Client: The target is a putative response regulator, CheY, from Deinococcus, possibly just one domain of it. Where does my nanobody sit on it?

Target: MRPTLRILLLEPDPGDLLLVQEALSRHPAVAVTCCQCAADVLSALRDPDLTLPHLILMEPYLPKESGVDLIRTIKNDPRSGFIPLIALSSVDDMASVALAYSLGVSSYVLKPSTYKDFEARLDAMLNFWHFAGQHLPVAQ

Starting nanobody: QVQLVESGGGLVQAGGSLRLSCAASGFTFPIIEVYWYRQAPGKEREWVAAINIPKGRTEYADSVKGRFTISRDNAKNTVYLQMNSLKPEDTAVYYCYVVSLDSYWGQGTQVTVSA

This is the structural model for those sequences.
């Protein structure tokens, strides 16, 4: 029996949110907290009474605010900077991908064009982090 | 050295048009996002429009949709905000916010729309 993997999810596009939630719902050992904006993410990470997520899964290109600034803030904060941050985006140009990695993103996952491929990529990501992610901080 | 030069503000009558410019230079990493914000006297700064440069994707606040257009001149590394059908409630200082490896605010340009 796998321990429950806690994921903090920020996905502003309602269609993509539904796809991610559907794919994650196939994994009973996953607990997802959905955030609507950067402020929700920061509040969840800064609340000393809340358990930190094992992973942050987010779209870096938000509609009304900079997800790049959010990533920078998360990674520069000693409380949250250790948490693997996985970018999930349809943006595939070299400069955007390089920026995300330069900011400390652990993995940049391109959103595929079909639901089947979406599901398969999320499955692969979950399997990797579930098994390889045993280094995630648990006492913070 | 990073420089942002905002221009194009001024006084205009209601129903008129202005075109704001945000000219960027000195960036060592490509500019990824540009935002326009505005701040009216006594109010909080509010988002107006955004462009994601690699995607060419634009987004607008509901209050300006159909009236404002954000665009980019690739040759000049300049982002524009075309403001049409201006209303007195559009009166504000307009700021560009440029996101690259670091993020930078412009100094602001005043737009005043008289009734």
């Amino acid at each position: 029996m796998r321990p429950t993997l806690r994921i903090l999810l920020l996905e502003p596009d309602p269609g993509d949110l539904l796809l991610v939630q559907e794919a994650l719902s196939r994994h009973p050992a996953v607990a997802v907290t959905c955030c609507q904006c950067a402020a929700d993410v920061l509040s969840a990470l800064r609340d000393p009474d809340l358990t930190l997520p094992h992973l942050i899964l987010m779209e870096p290109y938000l509609p009304k605010e900079s997800g790049v600034d959010l990533i920078r803030t998360i990674k520069n904060d000693p409380r949250s900077g250790f948490i693997p941050l996985i970018a999930l985006s349809s943006v595939d140009d070299m400069a955007s991908v390089a920026l995300a990695y330069s900011l400390g993103v652990s993995s940049y996952v391109l959103k595929p064009s079909t639901y089947k491929d979406f599901e398969a990529r999320l499955d692969a990501m979950l399997n990797f982090w579930h098994f390889a992610g045993q280094h995630l901080p648990v006492a913070q | 050295q990073v420089q942002l030069v905002e221009s194009g503000g001024g006084l205009v009558q209601a129903g008129g048009s202005l075109r704001l410019s945000c000219a960027a230079s000195g960036f060592t990493f490509p500019i990824i996002e540009v935002y326009w914000y505005r701040q009216a006297p006594g109010k909080e700064r509010e988002w107006v429009a955004a462009i994601n440069i690699p995607k060419g994707r634009t987004e607008y606040a509901d209050s300006v949709k159909g009236r404002f257009t954000i665009s980019r001149d690739n040759a000049k590394n300049t982002v524009y905000l075309q403001m049409n059908s201006l209303k007195p409630e559009d009166t504000a200082v307009y700021y560009c916010y440029v996101v690259s490896l670091d993020s930078y605010w412009g100094q602001g340009t005043q737009v005043t729309v008289s009734a």

Consultant: The modelled site spans the target's loops at Pro60 to Ser66 and Ser90 to Asp93, plus helical surfaces carrying Asp69, Arg72, Ala95 and Leu99. All structures and effects on binding here are computational predictions, not measurements. Numbering runs sequentially along each chain, without an antibody scheme.

Client: The first trial is p.Tyr35Asn in the binder's CDR1. The tyrosine lies against target Glu65 and Ser66 and hydrogen-bonds to the Glu65 backbone. What happens?

Consultant: The predicted effect is negative against the starting design, which remains our reference, meaning the best so far. Asn35 makes no lasting contact, and hydrogen bonds elsewhere to target Ser66 and Asp69 disappear. Asparagine is probably too short to reach the loop.

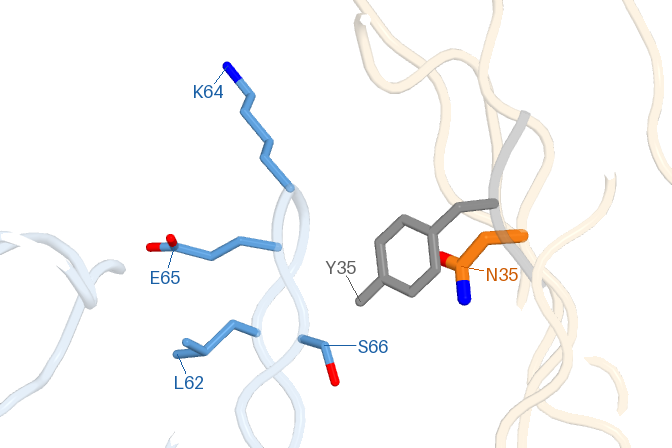
The p.Tyr35Asn mutation near target Glu65 and Ser66, with the old side chain gray, the new one orange and target residues blue. The close-ups each come from a single predicted structure, whose polar contacts are dashed; some don't hold up in repeat predictions, and the text doesn't count them.

Client: What about p.Glu33Tyr? This CDR1 glutamate hydrogen-bonds to target Ser66.

Consultant: Strongly negative, by prediction. The nanobody has no reliable placement, so contacts cannot explain it, though the ring may be too bulky.

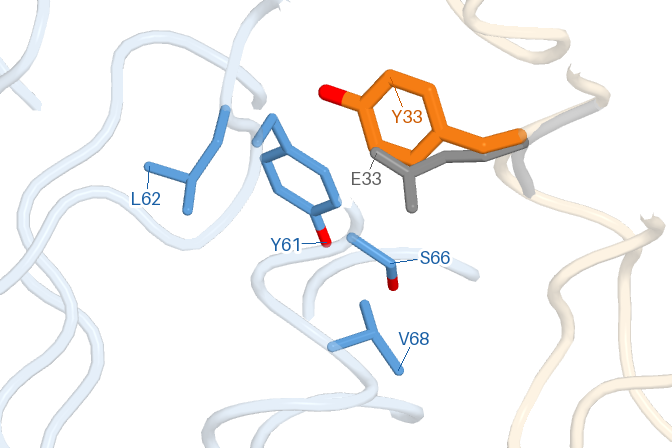
The p.Glu33Tyr variant overlaid on the reference pose, near target Tyr61 and Ser66.

Client: And p.Tyr35Glu, replacing the ring that rests on target Glu65 and Ser66?

Consultant: The predicted effect is strongly negative, and the binding geometry becomes uncertain. Losing the ring while bringing an acid near target Glu65 is a plausible cause.

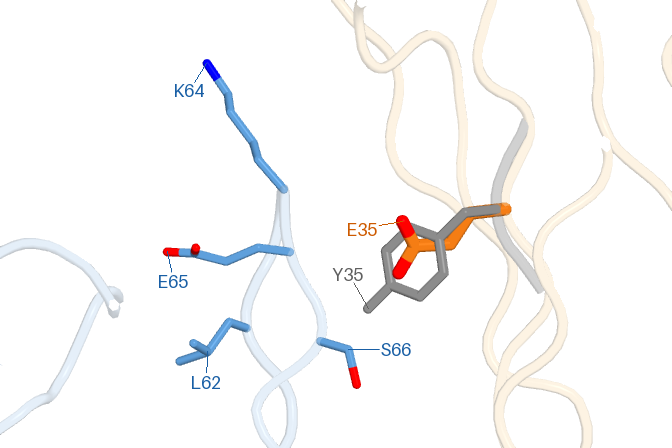
The p.Tyr35Glu variant overlaid on the reference pose, near target Glu65 and Ser66.

Client: In CDR3, Ser103 hydrogen-bonds to target Asp69 and Arg72. How does p.Ser103Asn fare?

Consultant: It has a large negative predicted effect, with no dependable pose. Perhaps only a small hydroxyl side chain fits beside that charged pair.

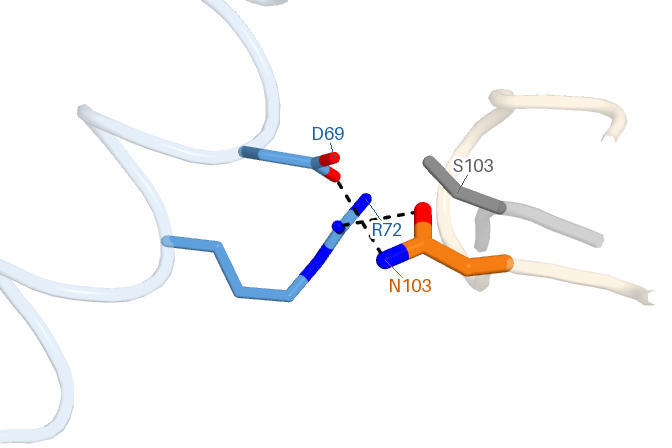
The p.Ser103Asn mutation beside target Asp69 and Arg72.

Client: Its neighbour Asp102 only grazes target Arg72. What does p.Asp102Glu do?

Consultant: The predicted effect is neutral, so the reference stays. Glutamate also just brushes that arginine. Elsewhere, binder Lys55 gains a salt bridge to target Glu59, while some packing on target Asp93, Ala95 and Ala98 goes. Keeping the charge at a peripheral position probably matters little overall.

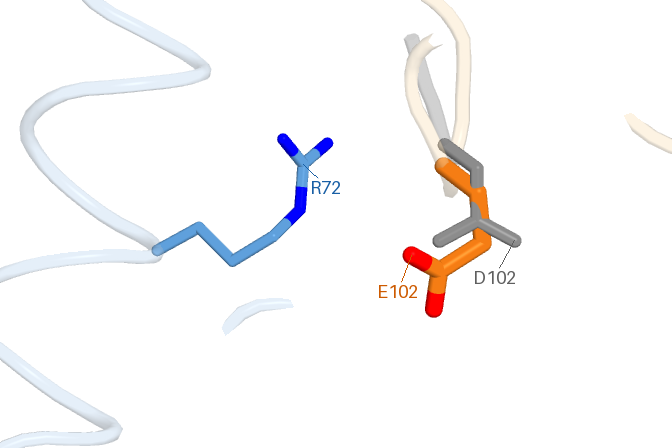
The p.Asp102Glu mutation beside target Arg72.

Client: Next is p.Asn52Tyr in CDR2, where the asparagine hardly reaches target Tyr61.

Consultant: The predicted effect is positive, and this becomes the reference. Tyr52 packs against target Tyr61 and Val91 and hydrogen-bonds to Asp93 and Ser96, although binder Lys55 leaves Val91. A ring with a polar group seems to suit this partly greasy, partly polar patch.

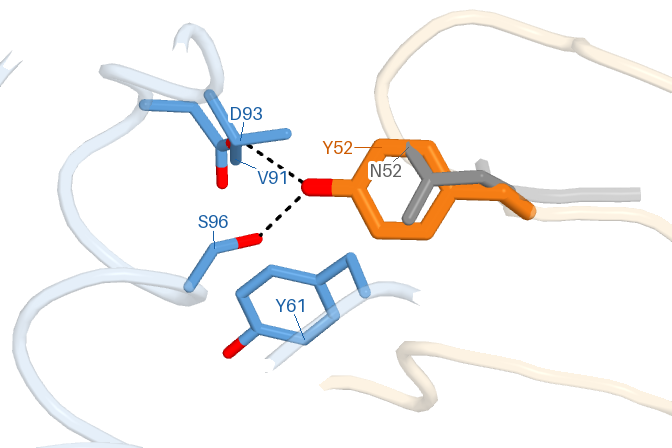
The p.Asn52Tyr mutation among target Tyr61, Val91, Asp93 and Ser96.

Client: With that carried forward, what about p.Phe29Ser? The CDR1 phenylalanine covers target Ala95, Ala98 and Leu99.

Consultant: Here the prediction is negative. Ser29 holds no stable contact, and new packing of binder Leu101 on target Leu99 does not compensate. That nonpolar helix face likely needs a sizeable hydrophobic partner.

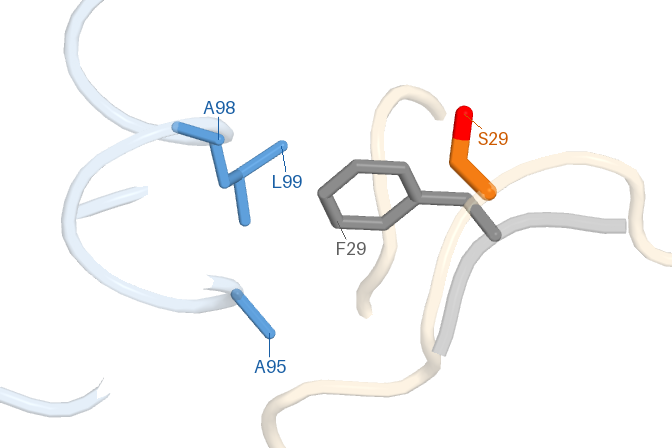
The p.Phe29Ser mutation facing target Ala95, Ala98 and Leu99.

Client: Leu101 in CDR3 hydrogen-bonds through its backbone to target Arg72. What follows from p.Leu101Trp?

Consultant: A strongly negative predicted effect. Tryptophan keeps the bond and reaches target Ser102, but binder Phe29 loses target Ala98. The large ring may disturb how the nanobody sits on the helix.

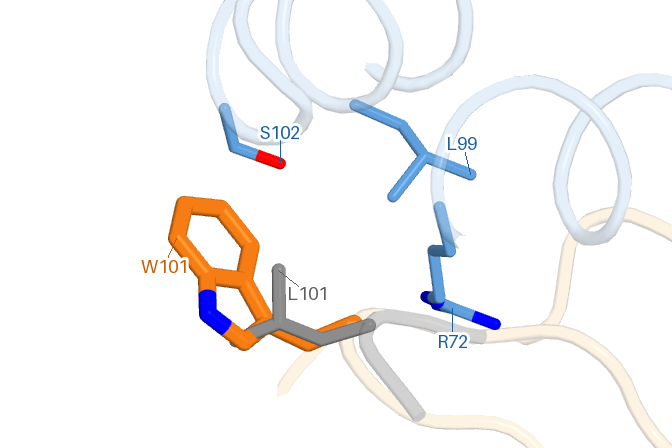
The p.Leu101Trp mutation near target Arg72, Leu99 and Ser102.

Client: How about p.Glu33Asp? In this reference, the glutamate both hydrogen-bonds to target Ser66 and rests against it.

Consultant: The computed effect is strongly negative. Asp33 loses those contacts and merely skims target Tyr61. The shorter chain probably leaves a charge in the interface without its partner.

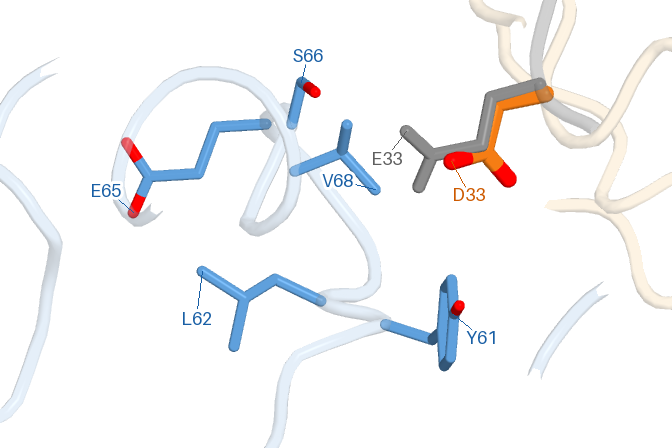
The p.Glu33Asp mutation near target Tyr61, Glu65 and Ser66.

Client: Then p.Tyr35Leu. The tyrosine now packs against target Glu65 and Ser66 and bonds to the backbone of both.

Consultant: That is predicted to be negative. Leucine still touches target Glu65, but the backbone bonds go, as does binder Glu33's bond to target Ser66. Hydrophobic contact alone apparently cannot replace a ring tipped with a hydroxyl.

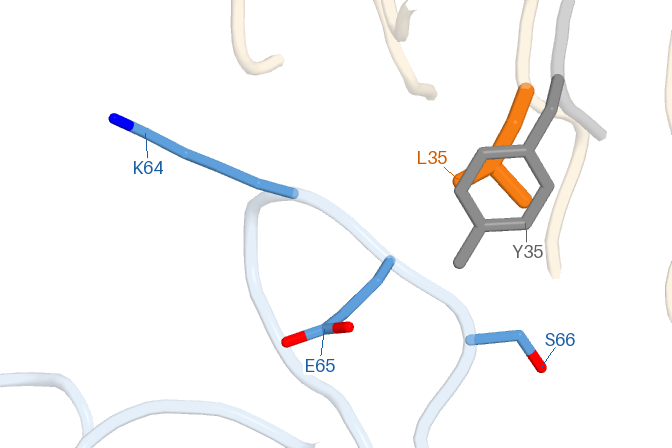
The p.Tyr35Leu mutation beside target Lys64, Glu65 and Ser66.

Client: Tyr97 in CDR3 leans on target Asp69 and hydrogen-bonds to it. What of p.Tyr97Asp?

Consultant: Its predicted effect is large and negative. No trustworthy pose emerges, but repulsion between the new acid and target Asp69 is a reasonable guess.

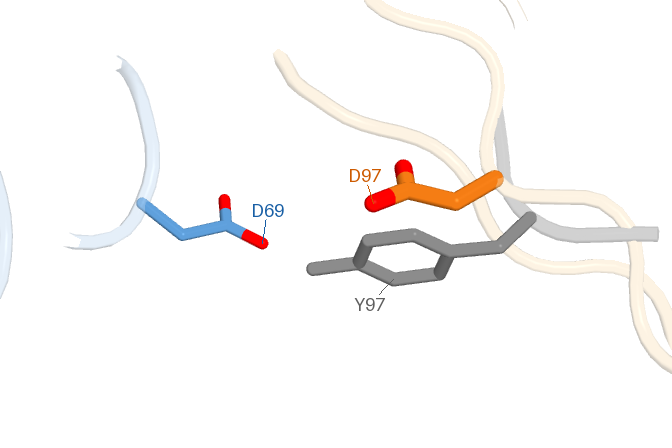
The p.Tyr97Asp mutation beside target Asp69.

Client: The next trial repeats p.Tyr35Asn, now alongside Tyr52, again replacing the partner of target Glu65 and Ser66.

Consultant: This time the prediction is strongly negative, with no convincing placement. The gain at binder position 52 seemingly cannot make up for losing that hold on the loop.

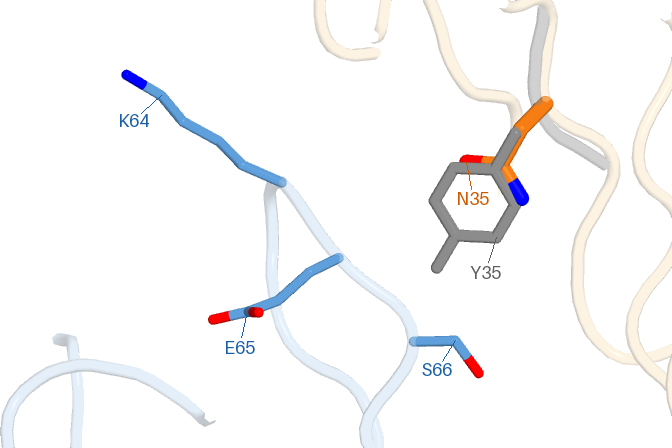
The p.Tyr35Asn variant overlaid on the reference pose, near target Lys64, Glu65 and Ser66.

Client: And p.Leu101Phe, at the leucine whose backbone bonds to target Arg72?

Consultant: A negative effect is predicted. Like tryptophan, phenylalanine keeps the bond and adds target Ser102, so the contacts do not explain the loss. Since the larger ring fares worse, bulk may be the problem.

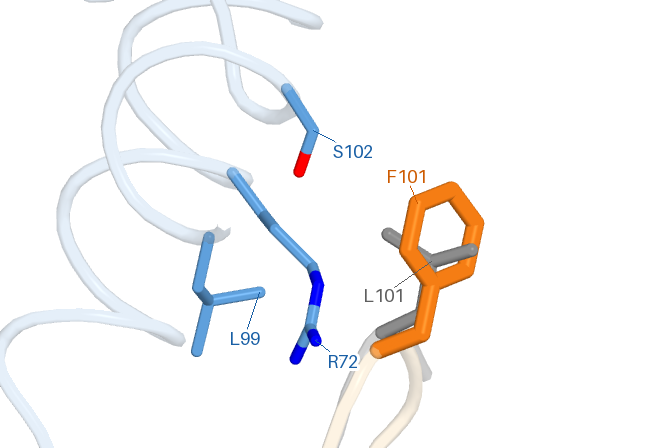
The p.Leu101Phe mutation near target Arg72, Leu99 and Ser102.

Client: Pro30 in CDR1 sits against target Ala95. How does p.Pro30Ala compare?

Consultant: Predicted binding is essentially unchanged, and the reference keeps proline. Alanine makes only glancing contact with target Ala95, suggesting that this packing contributes little.

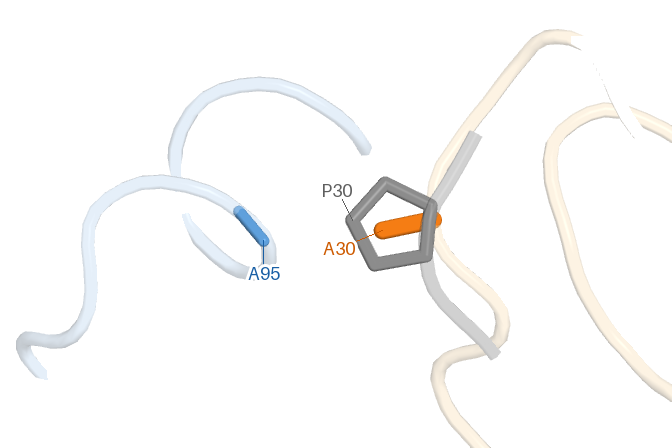
The p.Pro30Ala mutation beside target Ala95.

Client: What about p.Ser103Arg, replacing the serine that bonds to target Asp69 and Arg72?

Consultant: The predicted effect is strongly negative. Arg103 forms a salt bridge with target Asp69 but lies close to the positive Arg72, and binder Ile32 loses target Tyr61. Repulsion and bulk probably outweigh the bridge, and bulk would also fit the asparagine result.

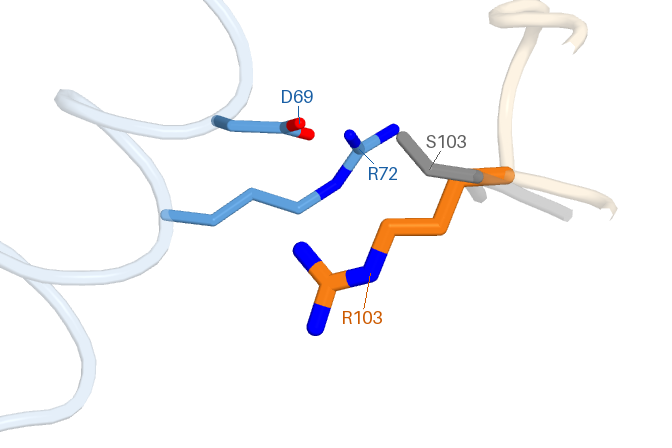
The p.Ser103Arg mutation beside target Asp69 and Arg72.

Client: Now p.Glu33Gln, at the glutamate that touches and hydrogen-bonds to target Ser66.

Consultant: The prediction is positive, so Gln33 joins Tyr52 in the reference. It packs against target Tyr61 and bonds to the Leu62 backbone. Binder Tyr35 also gains that backbone and target Lys64, while Tyr52 loses target Tyr61. Glutamine keeps the reach that aspartate lacks, avoids tyrosine's bulk and can donate a hydrogen bond, which likely suits this loop better than a charge.

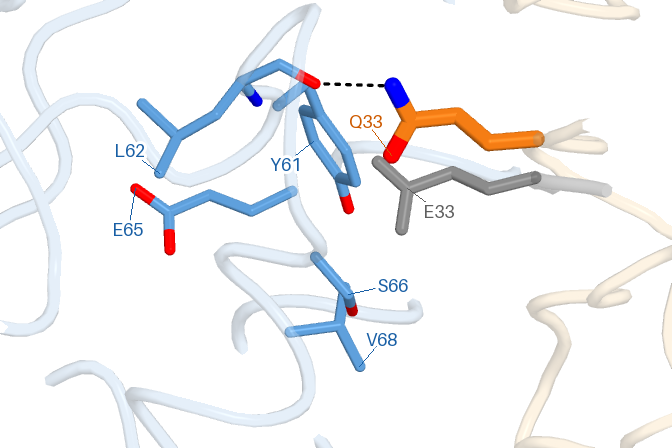
The p.Glu33Gln mutation near target Tyr61, Leu62 and Ser66.

Client: And p.Tyr52His? The tyrosine currently rests on target Val91 and bonds to Asp93 and Ser96.

Consultant: It has a positive predicted effect and is kept. His52 retains target Val91 and Ser96, gives up the Asp93 bond and regains Tyr61, while binder Ile32 adds packing on target Ser96. The smaller polar ring may fit better alongside Gln33.

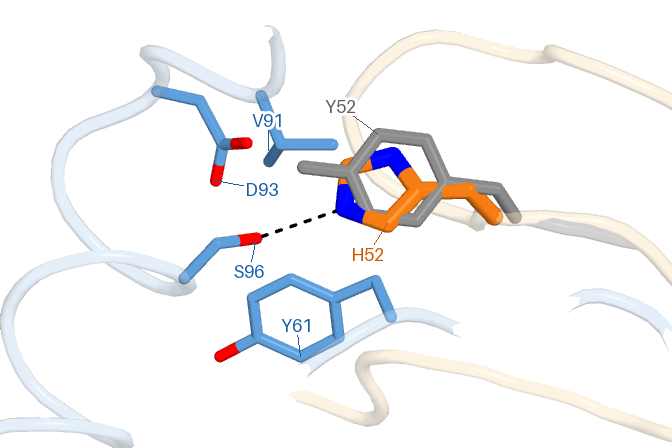
The p.Tyr52His mutation among target Tyr61, Val91, Asp93 and Ser96.

Client: Which design is best overall?

Consultant: The one carrying p.Glu33Gln/p.Asn52His relative to the start. Its predicted binding is far better, and its interface is modelled with confidence.

Final nanobody: QVQLVESGGGLVQAGGSLRLSCAASGFTFPIIQVYWYRQAPGKEREWVAAIHIPKGRTEYADSVKGRFTISRDNAKNTVYLQMNSLKPEDTAVYYCYVVSLDSYWGQGTQVTVSA

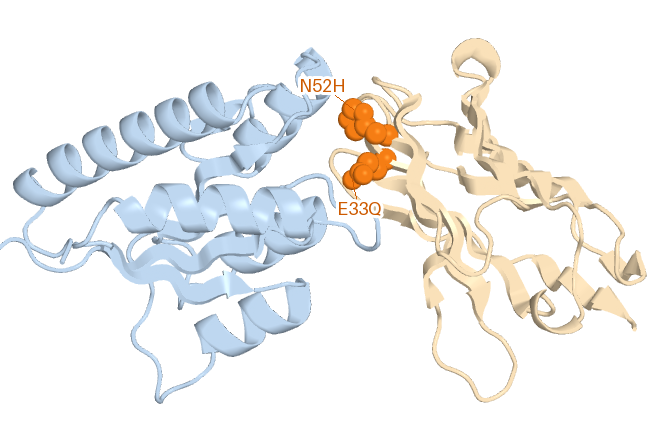
The final complex, with the target pale blue, the binder pale orange and side chains that differ from the start as orange spheres.

Client: So what does this target want from a binder?

Consultant: The predictions favor neutral side chains that both pack and hydrogen-bond along its loops. On the binder, that means Gln33 and Tyr35 against the target's Tyr61 to Ser66 stretch, and a polar ring at 52, with histidine preferred once Gln33 is present. Framework Tyr37 and Trp47 also bond to that stretch's backbone, though no trial tests them.

On the helices, they favor hydrophobic binder Phe29 over target Ala98 and Leu99, binder Tyr97 on target Asp69, and the small binder Ser103 linking target Asp69 and Arg72. Binder positions 30 and 102 tolerate the modest changes tried. The predictions disfavor removing the rings at 29, 35 or 97, placing aspartate or tyrosine at 33, and enlarging 101 or 103, even when the larger residue adds a contact.